# Minibinder swaps against a YlbF family regulator

The target is a YlbF family regulator from Clostridiaceae.

Target sequence: MIKVHEKAQELADAMKDNETVVAYREAVKKLEQDEQKKQMVKDFRDLQFAAYNDKMTKGDVSDETRKQMEDLVSVIALNTEVSAYLETEQNFTILFNDIMKVINEAIGVDIIG

Starting binder: SSALEEAIEELSDVPDGDPEEIEEVVEKVLEKAKEEDDELEAKAIRIAVLTFVSLILLIIRRSRRNQ

In silico complex, binder last:
Amino acid sequence: MIKVHEKAQELADAMKDNETVVAYREAVKKLEQDEQKKQMVKDFRDLQFAAYNDKMTKGDVSDETRKQMEDLVSVIALNTEVSAYLETEQNFTILFNDIMKVINEAIGVDIIG
Amino acid sequence: SSALEEAIEELSDVPDGDPEEIEEVVEKVLEKAKEEDDELEAKAIRIAVLTFVSLILLIIRRSRRNQ
């Protein structure tokens, strides 16, 4: 009856100790200690969405957004903790998508999302 | 700054919806970053790739849904 939940818990336990997840969790902890660094991450995400919105509404990333990216990315490159957070977040996203792909293939459904 | 500006322009120009073409551009940009003598500029290029890799994943996911 609850076999699916038991296996989900086993997966969660394996993920908890996985080096990609550990690195991401540690990067989050360091980031949470510094409001200025949290703001840099927020600005990075805002620019990601701005680029996405430009692509969807204008067919291309605007010159203004490209310049803002260049400026922000240069500042982030100087900050080891912010850079590590962004890199470990991407690695975690890749891991999560890989796991979802395994599940989708096994059950024969392409879950978008 | 000139190398970073060129990388962002190349990443921005990638057409929507073709994962192989997106991957080729990302690989090309990352190879240029490896050749960059300025370590800070190389790191900035890699971070710029991170901006567009996440965006590329969203575009691919949306294209799969429309196929």
């Amino acid at each position: 009856m609850i076999k699916v939940h038991e296996k989900a818990q086993e997966l969660a336990d394996a993920m908890k100790d996985n080096e990609t997840v550990v690195a991401y969790r540690e990067a989050v902890k360091k980031l949470e200690q510094d409001e200025q660094k949290k703001q840099m991450v927020k600005d990075f995400r805002d620019l990601q969405f701005a680029a996405y919105n430009d692509k969807m509404t204008k067919g291309d990333v605007s010159d203004e957004t490209r310049k803002q990216m260049e400026d922000l990315v240069s500042v982030i490159a100087l900050n080891t903790e912010v850079s590590a957070y962004l890199e470990t977040e991407q690695n975690f996203t890749i891991l999560f998508n890989d796991i979802m792909k395994v599940i989708n293939e096994a059950i024969g459904v392409d879950i978008i999302g | 700054s000139s190398a970073l500006e060129e990388a962002i322009e190349e990443l921005s120009d990638v057409p929507d919806g073709d994962p192989e073409e997106i991957e080729e551009v990302v690989e090309k940009v990352l190879e240029k970053a490896k050749e960059e003598d300025d370590e800070l500029e190389a790191k900035a290029i890699r971070i710029a790739v991170l901006t567009f890799v996440s965006l590329i994943l969203l575009i691919i996911r949306r294209s799969r849904r429309n196929q």

All structures and binding effects described here are computed, not measured.

## L40G

Binder L40, in helix 3, rests against target A77 and L78. The mutant underperforms the starting design in silico and has no reliable pose. Glycine removes the side chain and tends to loosen helices, either of which could explain the drop.

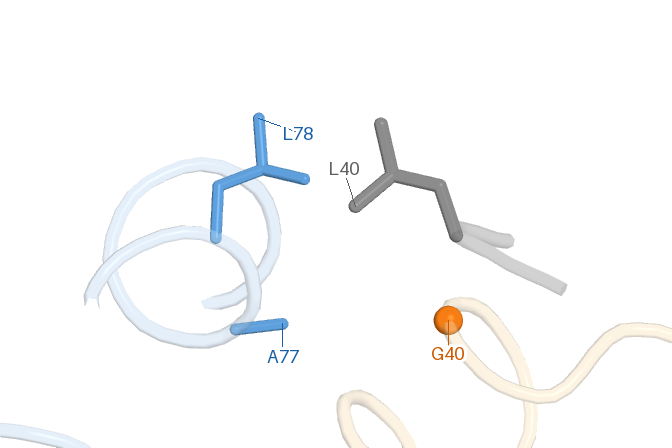
L40G beside target A77 and L78, with the old side chain in gray, the new one in orange and target residues in blue. Dashes in these pictures mark polar contacts in a single prediction; the text counts only contacts that most of the models share.

## K43F+R62F

Binder K43 lies against target A77 and hydrogen-bonds to its backbone, while binder R62 grazes target Y52. In silico, the pair underperforms the start. No dependable pose emerges. Phenylalanine cannot donate lysine's hydrogen bond, though either swap could be responsible.

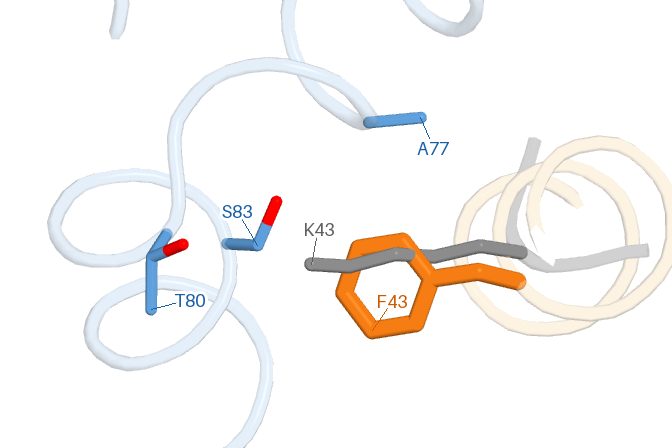
K43F with target A77, T80 and S83.

## L40Y+R61M

These swaps replace binder L40, which covers target A77 and L78, and binder R61, which has no lasting target contact. This mutant underperforms the start in silico. Its placement is uncertain. Together with the glycine result, this suggests that the patch suits a medium-sized aliphatic side chain, although R61M may contribute.

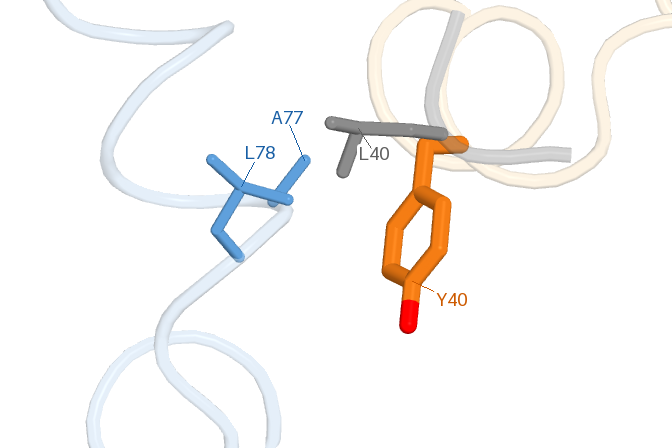
L40Y with target A77 and L78.

## A44Y

Binder A44 only brushes target V73 and A77. The tyrosine mutant underperforms in silico, so the starting design remains the current lead. With no trustworthy pose to inspect, the likeliest reading is that a large ring does not fit between the helices here.

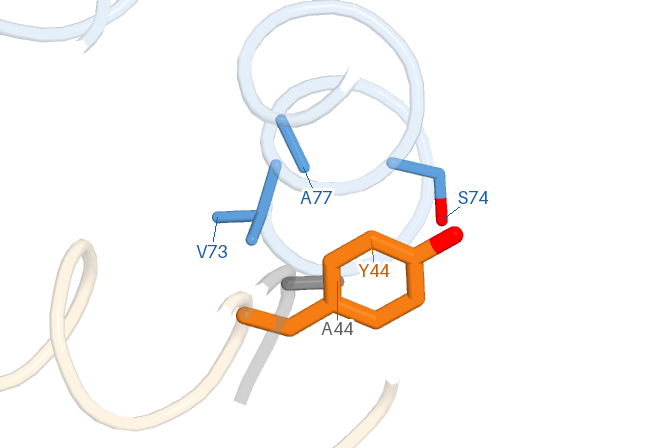
A44Y with target V73, S74 and A77.

## E9D+I47L

Binder E9, in helix 1, forms a salt bridge with target R66. Binder I47, in helix 3, sits among target V73, I76, A77 and S83. The mutant outperforms the start in silico and becomes the current lead, carrying both swaps forward.

Binder D9 keeps the salt bridge. Binder L47 keeps the old contacts and reaches target L86, while binder A44 settles against target V73. Leucine may fit this mostly nonpolar patch better, but neither swap is tested alone.

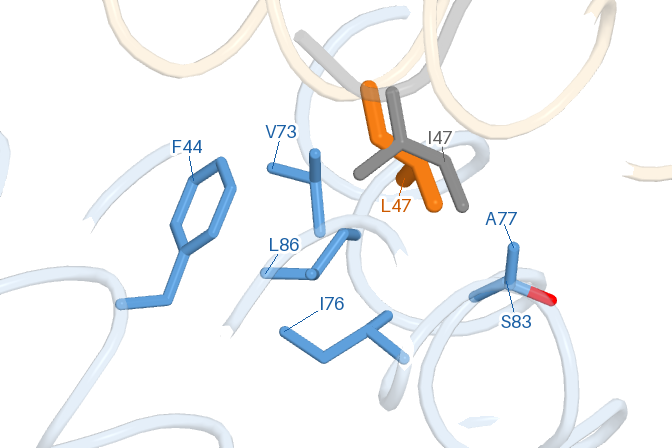
I47L with target F44, V73, I76, A77, S83 and L86.

## L4K+L47V

Binder L4 touches target E70 and V73, and binder L47 fills the patch from target V73 to L86. In silico, this mutant underperforms the current lead by a wide margin. It cannot be placed reliably. Valine may be too short, and lysine puts a charge near nonpolar target V73, so both swaps could weaken the packing.

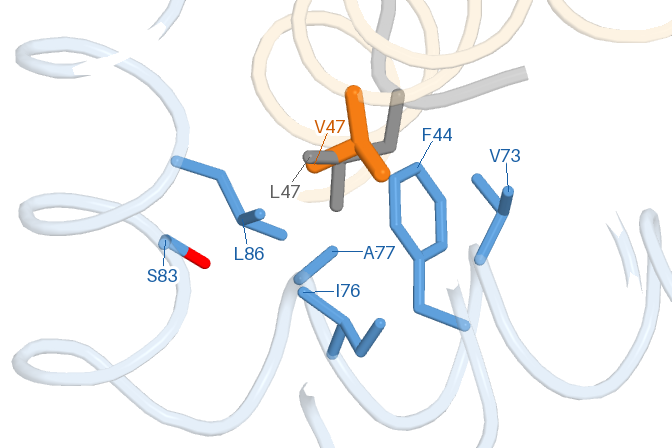
L47V with target F44, V73, I76, A77, S83 and L86.

## S54R

In the current lead, binder S54 makes only glancing contact with target Q48. The mutant performs about the same in silico and is not kept. Binder R54 forms a salt bridge with target E89, but binder K43 loses its hydrogen bond to the backbone of target A77. The gain and loss may cancel.

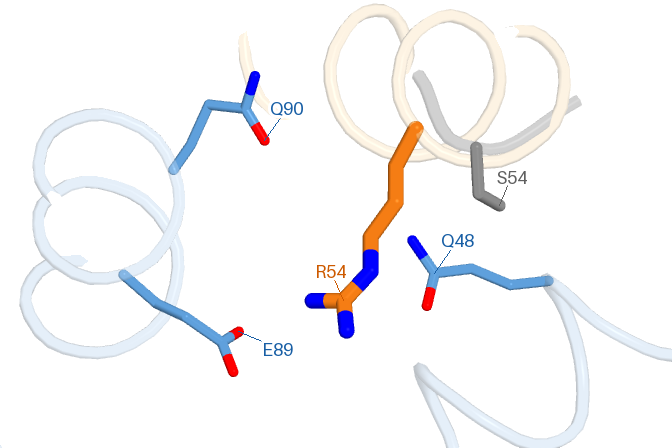
S54R with target Q48, E89 and Q90.

## S2M+L58F

Binder S2 has no regular contact with the target, while binder L58 leans on target Y52. The mutant is roughly level with the current lead in silico, and neither swap is kept. Neither new side chain holds a target contact, so the leucine's touch on target Y52 appears to be worth little.

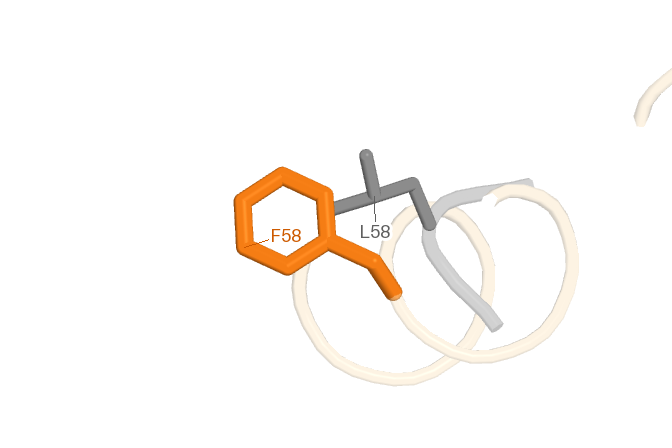
L58F, with the old binder laid onto the new pose and no target residue close enough to draw.

## L50F+F52E

Binder L50 lies against target F44, L86, E87 and Q90, with a backbone hydrogen bond to target Q48. Binder F52 touches target M69. The pair heavily underperforms the current lead in silico. No convincing pose is found. A ring at binder position 50 may crowd its site, or glutamate may be costly beside the nonpolar methionine.

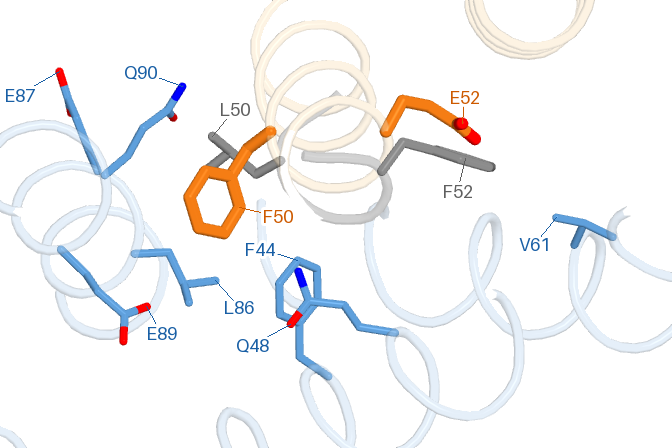
L50F+F52E with target F44, Q48, V61, L86, E87 and Q90.

## S12E+D13F

Binder S12 sits against target V61 and R66 and makes a backbone hydrogen bond to target K55. Binder D13 forms a salt bridge with target R66, close to the like-charged target D60. In silico, the mutant badly underperforms the current lead. Its pose is unresolved. Phenylalanine cannot keep the salt bridge, and glutamate may be too large for the serine's place.

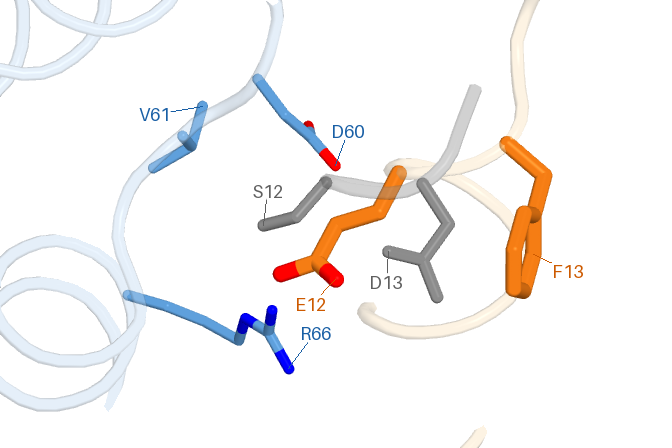
S12E+D13F with target D60, V61 and R66.

## L58M

This swap changes only binder L58, which rests on target Y52. The mutant outperforms the current lead in silico and replaces it. Binder M58 packs against target F49. Methionine's flexible, unbranched chain probably reaches this aromatic surface in a way that leucine and the rigid phenylalanine do not.

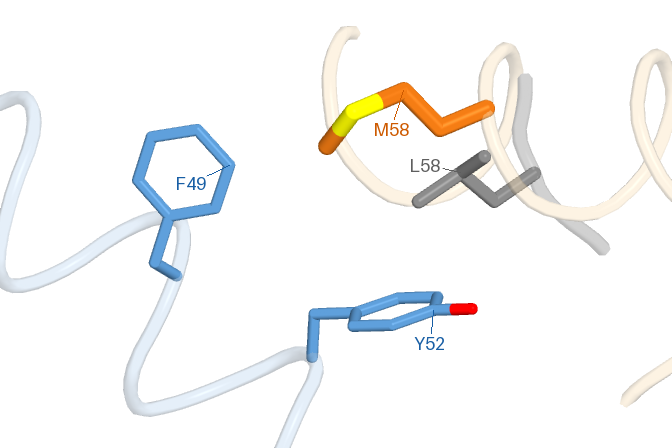
L58M with target F49 and Y52.

## S12E+D16Y

Binder S12 contacts target K55, V61 and R66, and binder D16, in a loop, forms a salt bridge with target K55. The mutant strongly underperforms the current lead in silico. It has no credible pose. S12E is common to this mutant and S12E+D13F, which casts suspicion on it, but each also removes a salt-bridging aspartate.

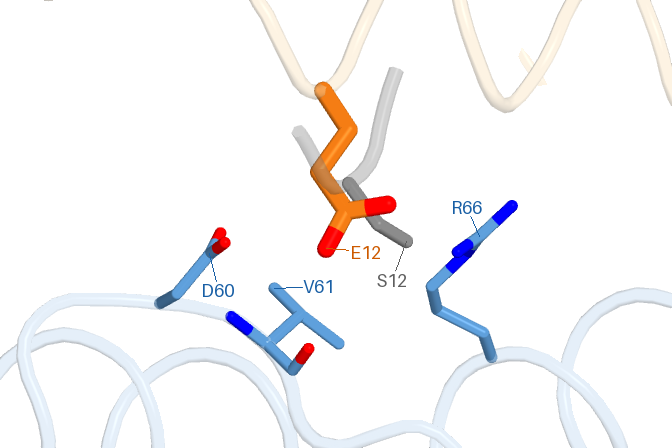
S12E with target D60, V61 and R66.

## S12V+L55Q

Binder S12 lies beside target K55, V61 and R66, while binder L55 covers target A51 and Y52. In silico, the pair underperforms the current lead.

Both new residues keep the old contacts, although binder I8 loses touch with target R66. Valine's extra bulk may nudge helix 1, or polar glutamine may suit the alanine and aromatic ring less well than leucine does.

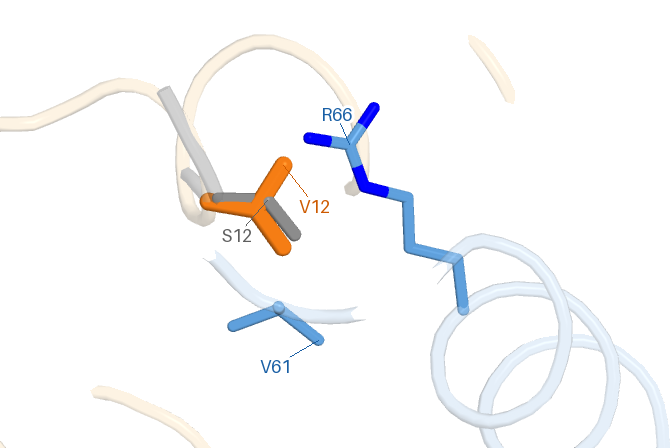
S12V with target V61 and R66.

## K43E+S54T

In the current lead, binder K43 touches target A77 and hydrogen-bonds to target S83, and binder S54 hydrogen-bonds to target Q48. This mutant underperforms in silico by a large margin. Its position on the target is uncertain. Glutamate reverses the lysine's charge near an acidic stretch of the target, and threonine adds a branch that helices tolerate less well. Either could matter.

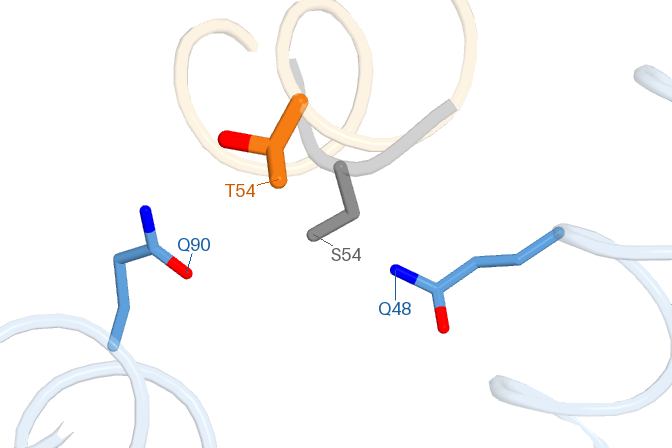
S54T with target Q48 and Q90, the mutant laid onto the earlier design's pose.

## T51F+S54R

Binder T51 sits against target F44, Q48 and M69, and binder S54 hydrogen-bonds to target Q48. The mutant far outperforms the current lead in silico, and both swaps are carried forward.

Binder F51 keeps the threonine's contacts and adds target L47 and A51, plus a backbone hydrogen bond to target Q48. Binder R54 now packs against target Q48, and binder I59 meets target K55. Binder S12 loses contact with target V61, and binder V14 loses its backbone hydrogen bond to target K55.

The ring probably fills a hydrophobic pocket that threonine leaves partly empty. S54R alone makes little difference in an earlier lead, which points to T51F as the main contributor, though the two may cooperate.

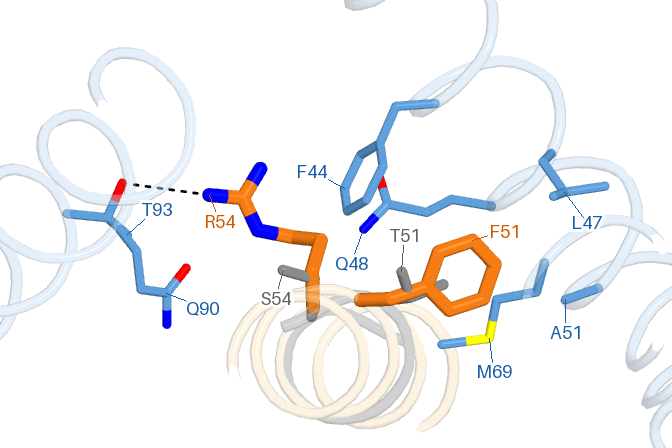
T51F+S54R with target F44, L47, Q48, A51, M69, Q90 and T93.

## I59N

Binder I59 packs against target Y52, K55 and M56. The asparagine mutant underperforms the current lead in silico. Of those contacts, binder N59 keeps only target Y52. Elsewhere, binder S12 regains target V61 and binder K43 regains its hydrogen bond to the backbone of target A77, but these apparently do not make up for the lost nonpolar packing.

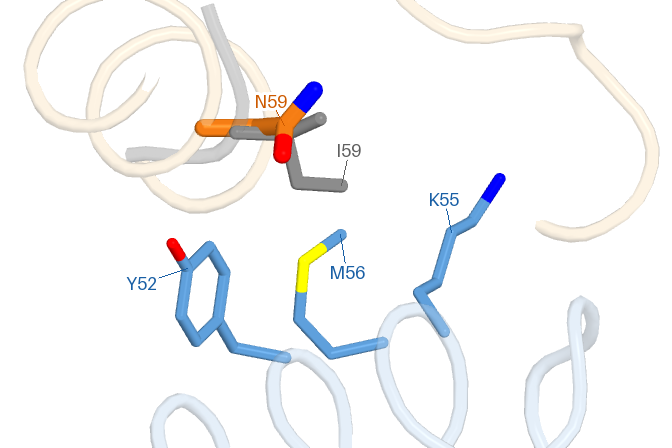
I59N with target Y52, K55 and M56.

## L55M+M58L

Binder L55 rests on target A51 and Y52, and binder M58 on target F49 and Y52. In silico, the mutant underperforms the current lead, which stays.

Binder M55 adds contact with target K55, and binder S12 and L40 pick up target V61 and A77, respectively. Binder L58, however, loses target F49 and only skims Y52. Given the result of L58M alone, undoing that swap is the likelier cause.

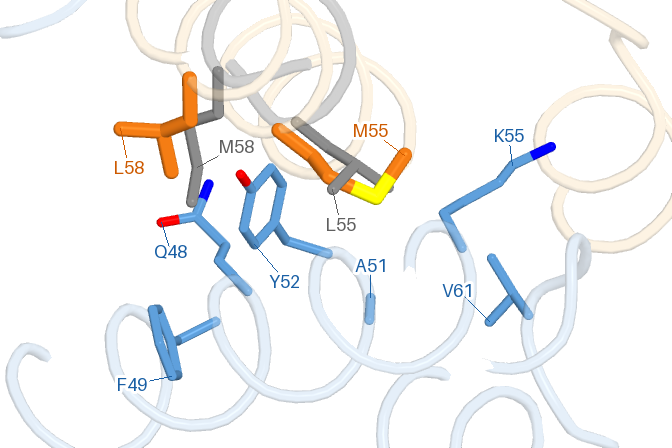
L55M+M58L with target Q48, F49, A51, Y52, K55 and V61.

## The final design

The best design carries E9D+I47L+T51F+S54R+L58M. It far outperforms the start in silico, and its interface is predicted with confidence.

Final binder: SSALEEAIDELSDVPDGDPEEIEEVVEKVLEKAKEEDDELEAKAIRLAVLFFVRLILMIIRRSRRNQ

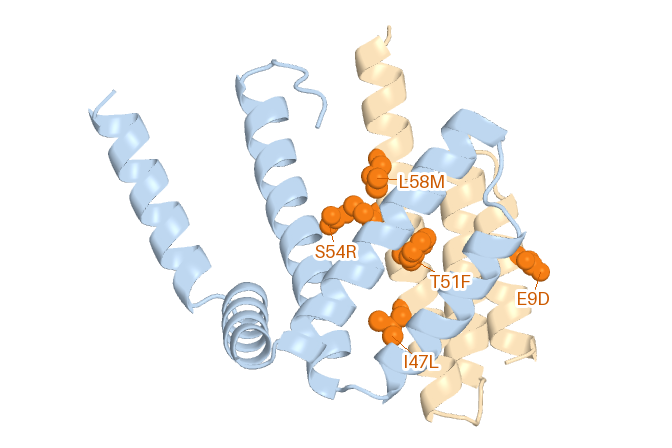
The whole final complex, with the target in pale blue, the binder in pale orange and side chains that differ from the start as orange spheres.

## What the predictions favor

The predictions favor a largely nonpolar face on binder helix 3, centered on phenylalanine at position 51 in the pocket of target F44, L47, Q48, A51 and M69. Toward one end, they favor leucine at binder position 47 against target V73, I76 and A77, a small residue at 44 and leucine at 40. Toward the other, methionine at binder position 58 and isoleucine at 59 cover target F49, Y52 and M56. Binder L4, L50, F52 and L55 complete the packing, though they are only tested in pairs.

Around this core, the favored design has binder D9 and D13 beside target R66, binder D16 beside target K55, and binder K43 hydrogen-bonded to target S83. It also keeps the small serine at binder position 12. Much of this evidence likewise comes from paired swaps.

The predictions argue against glycine at binder position 40, tyrosine at 44, polar residues on nonpolar patches, and giving up the salt bridges. Added bulk appears to pay where there is a pocket to fill, while a new salt bridge alone does not guarantee better predicted binding.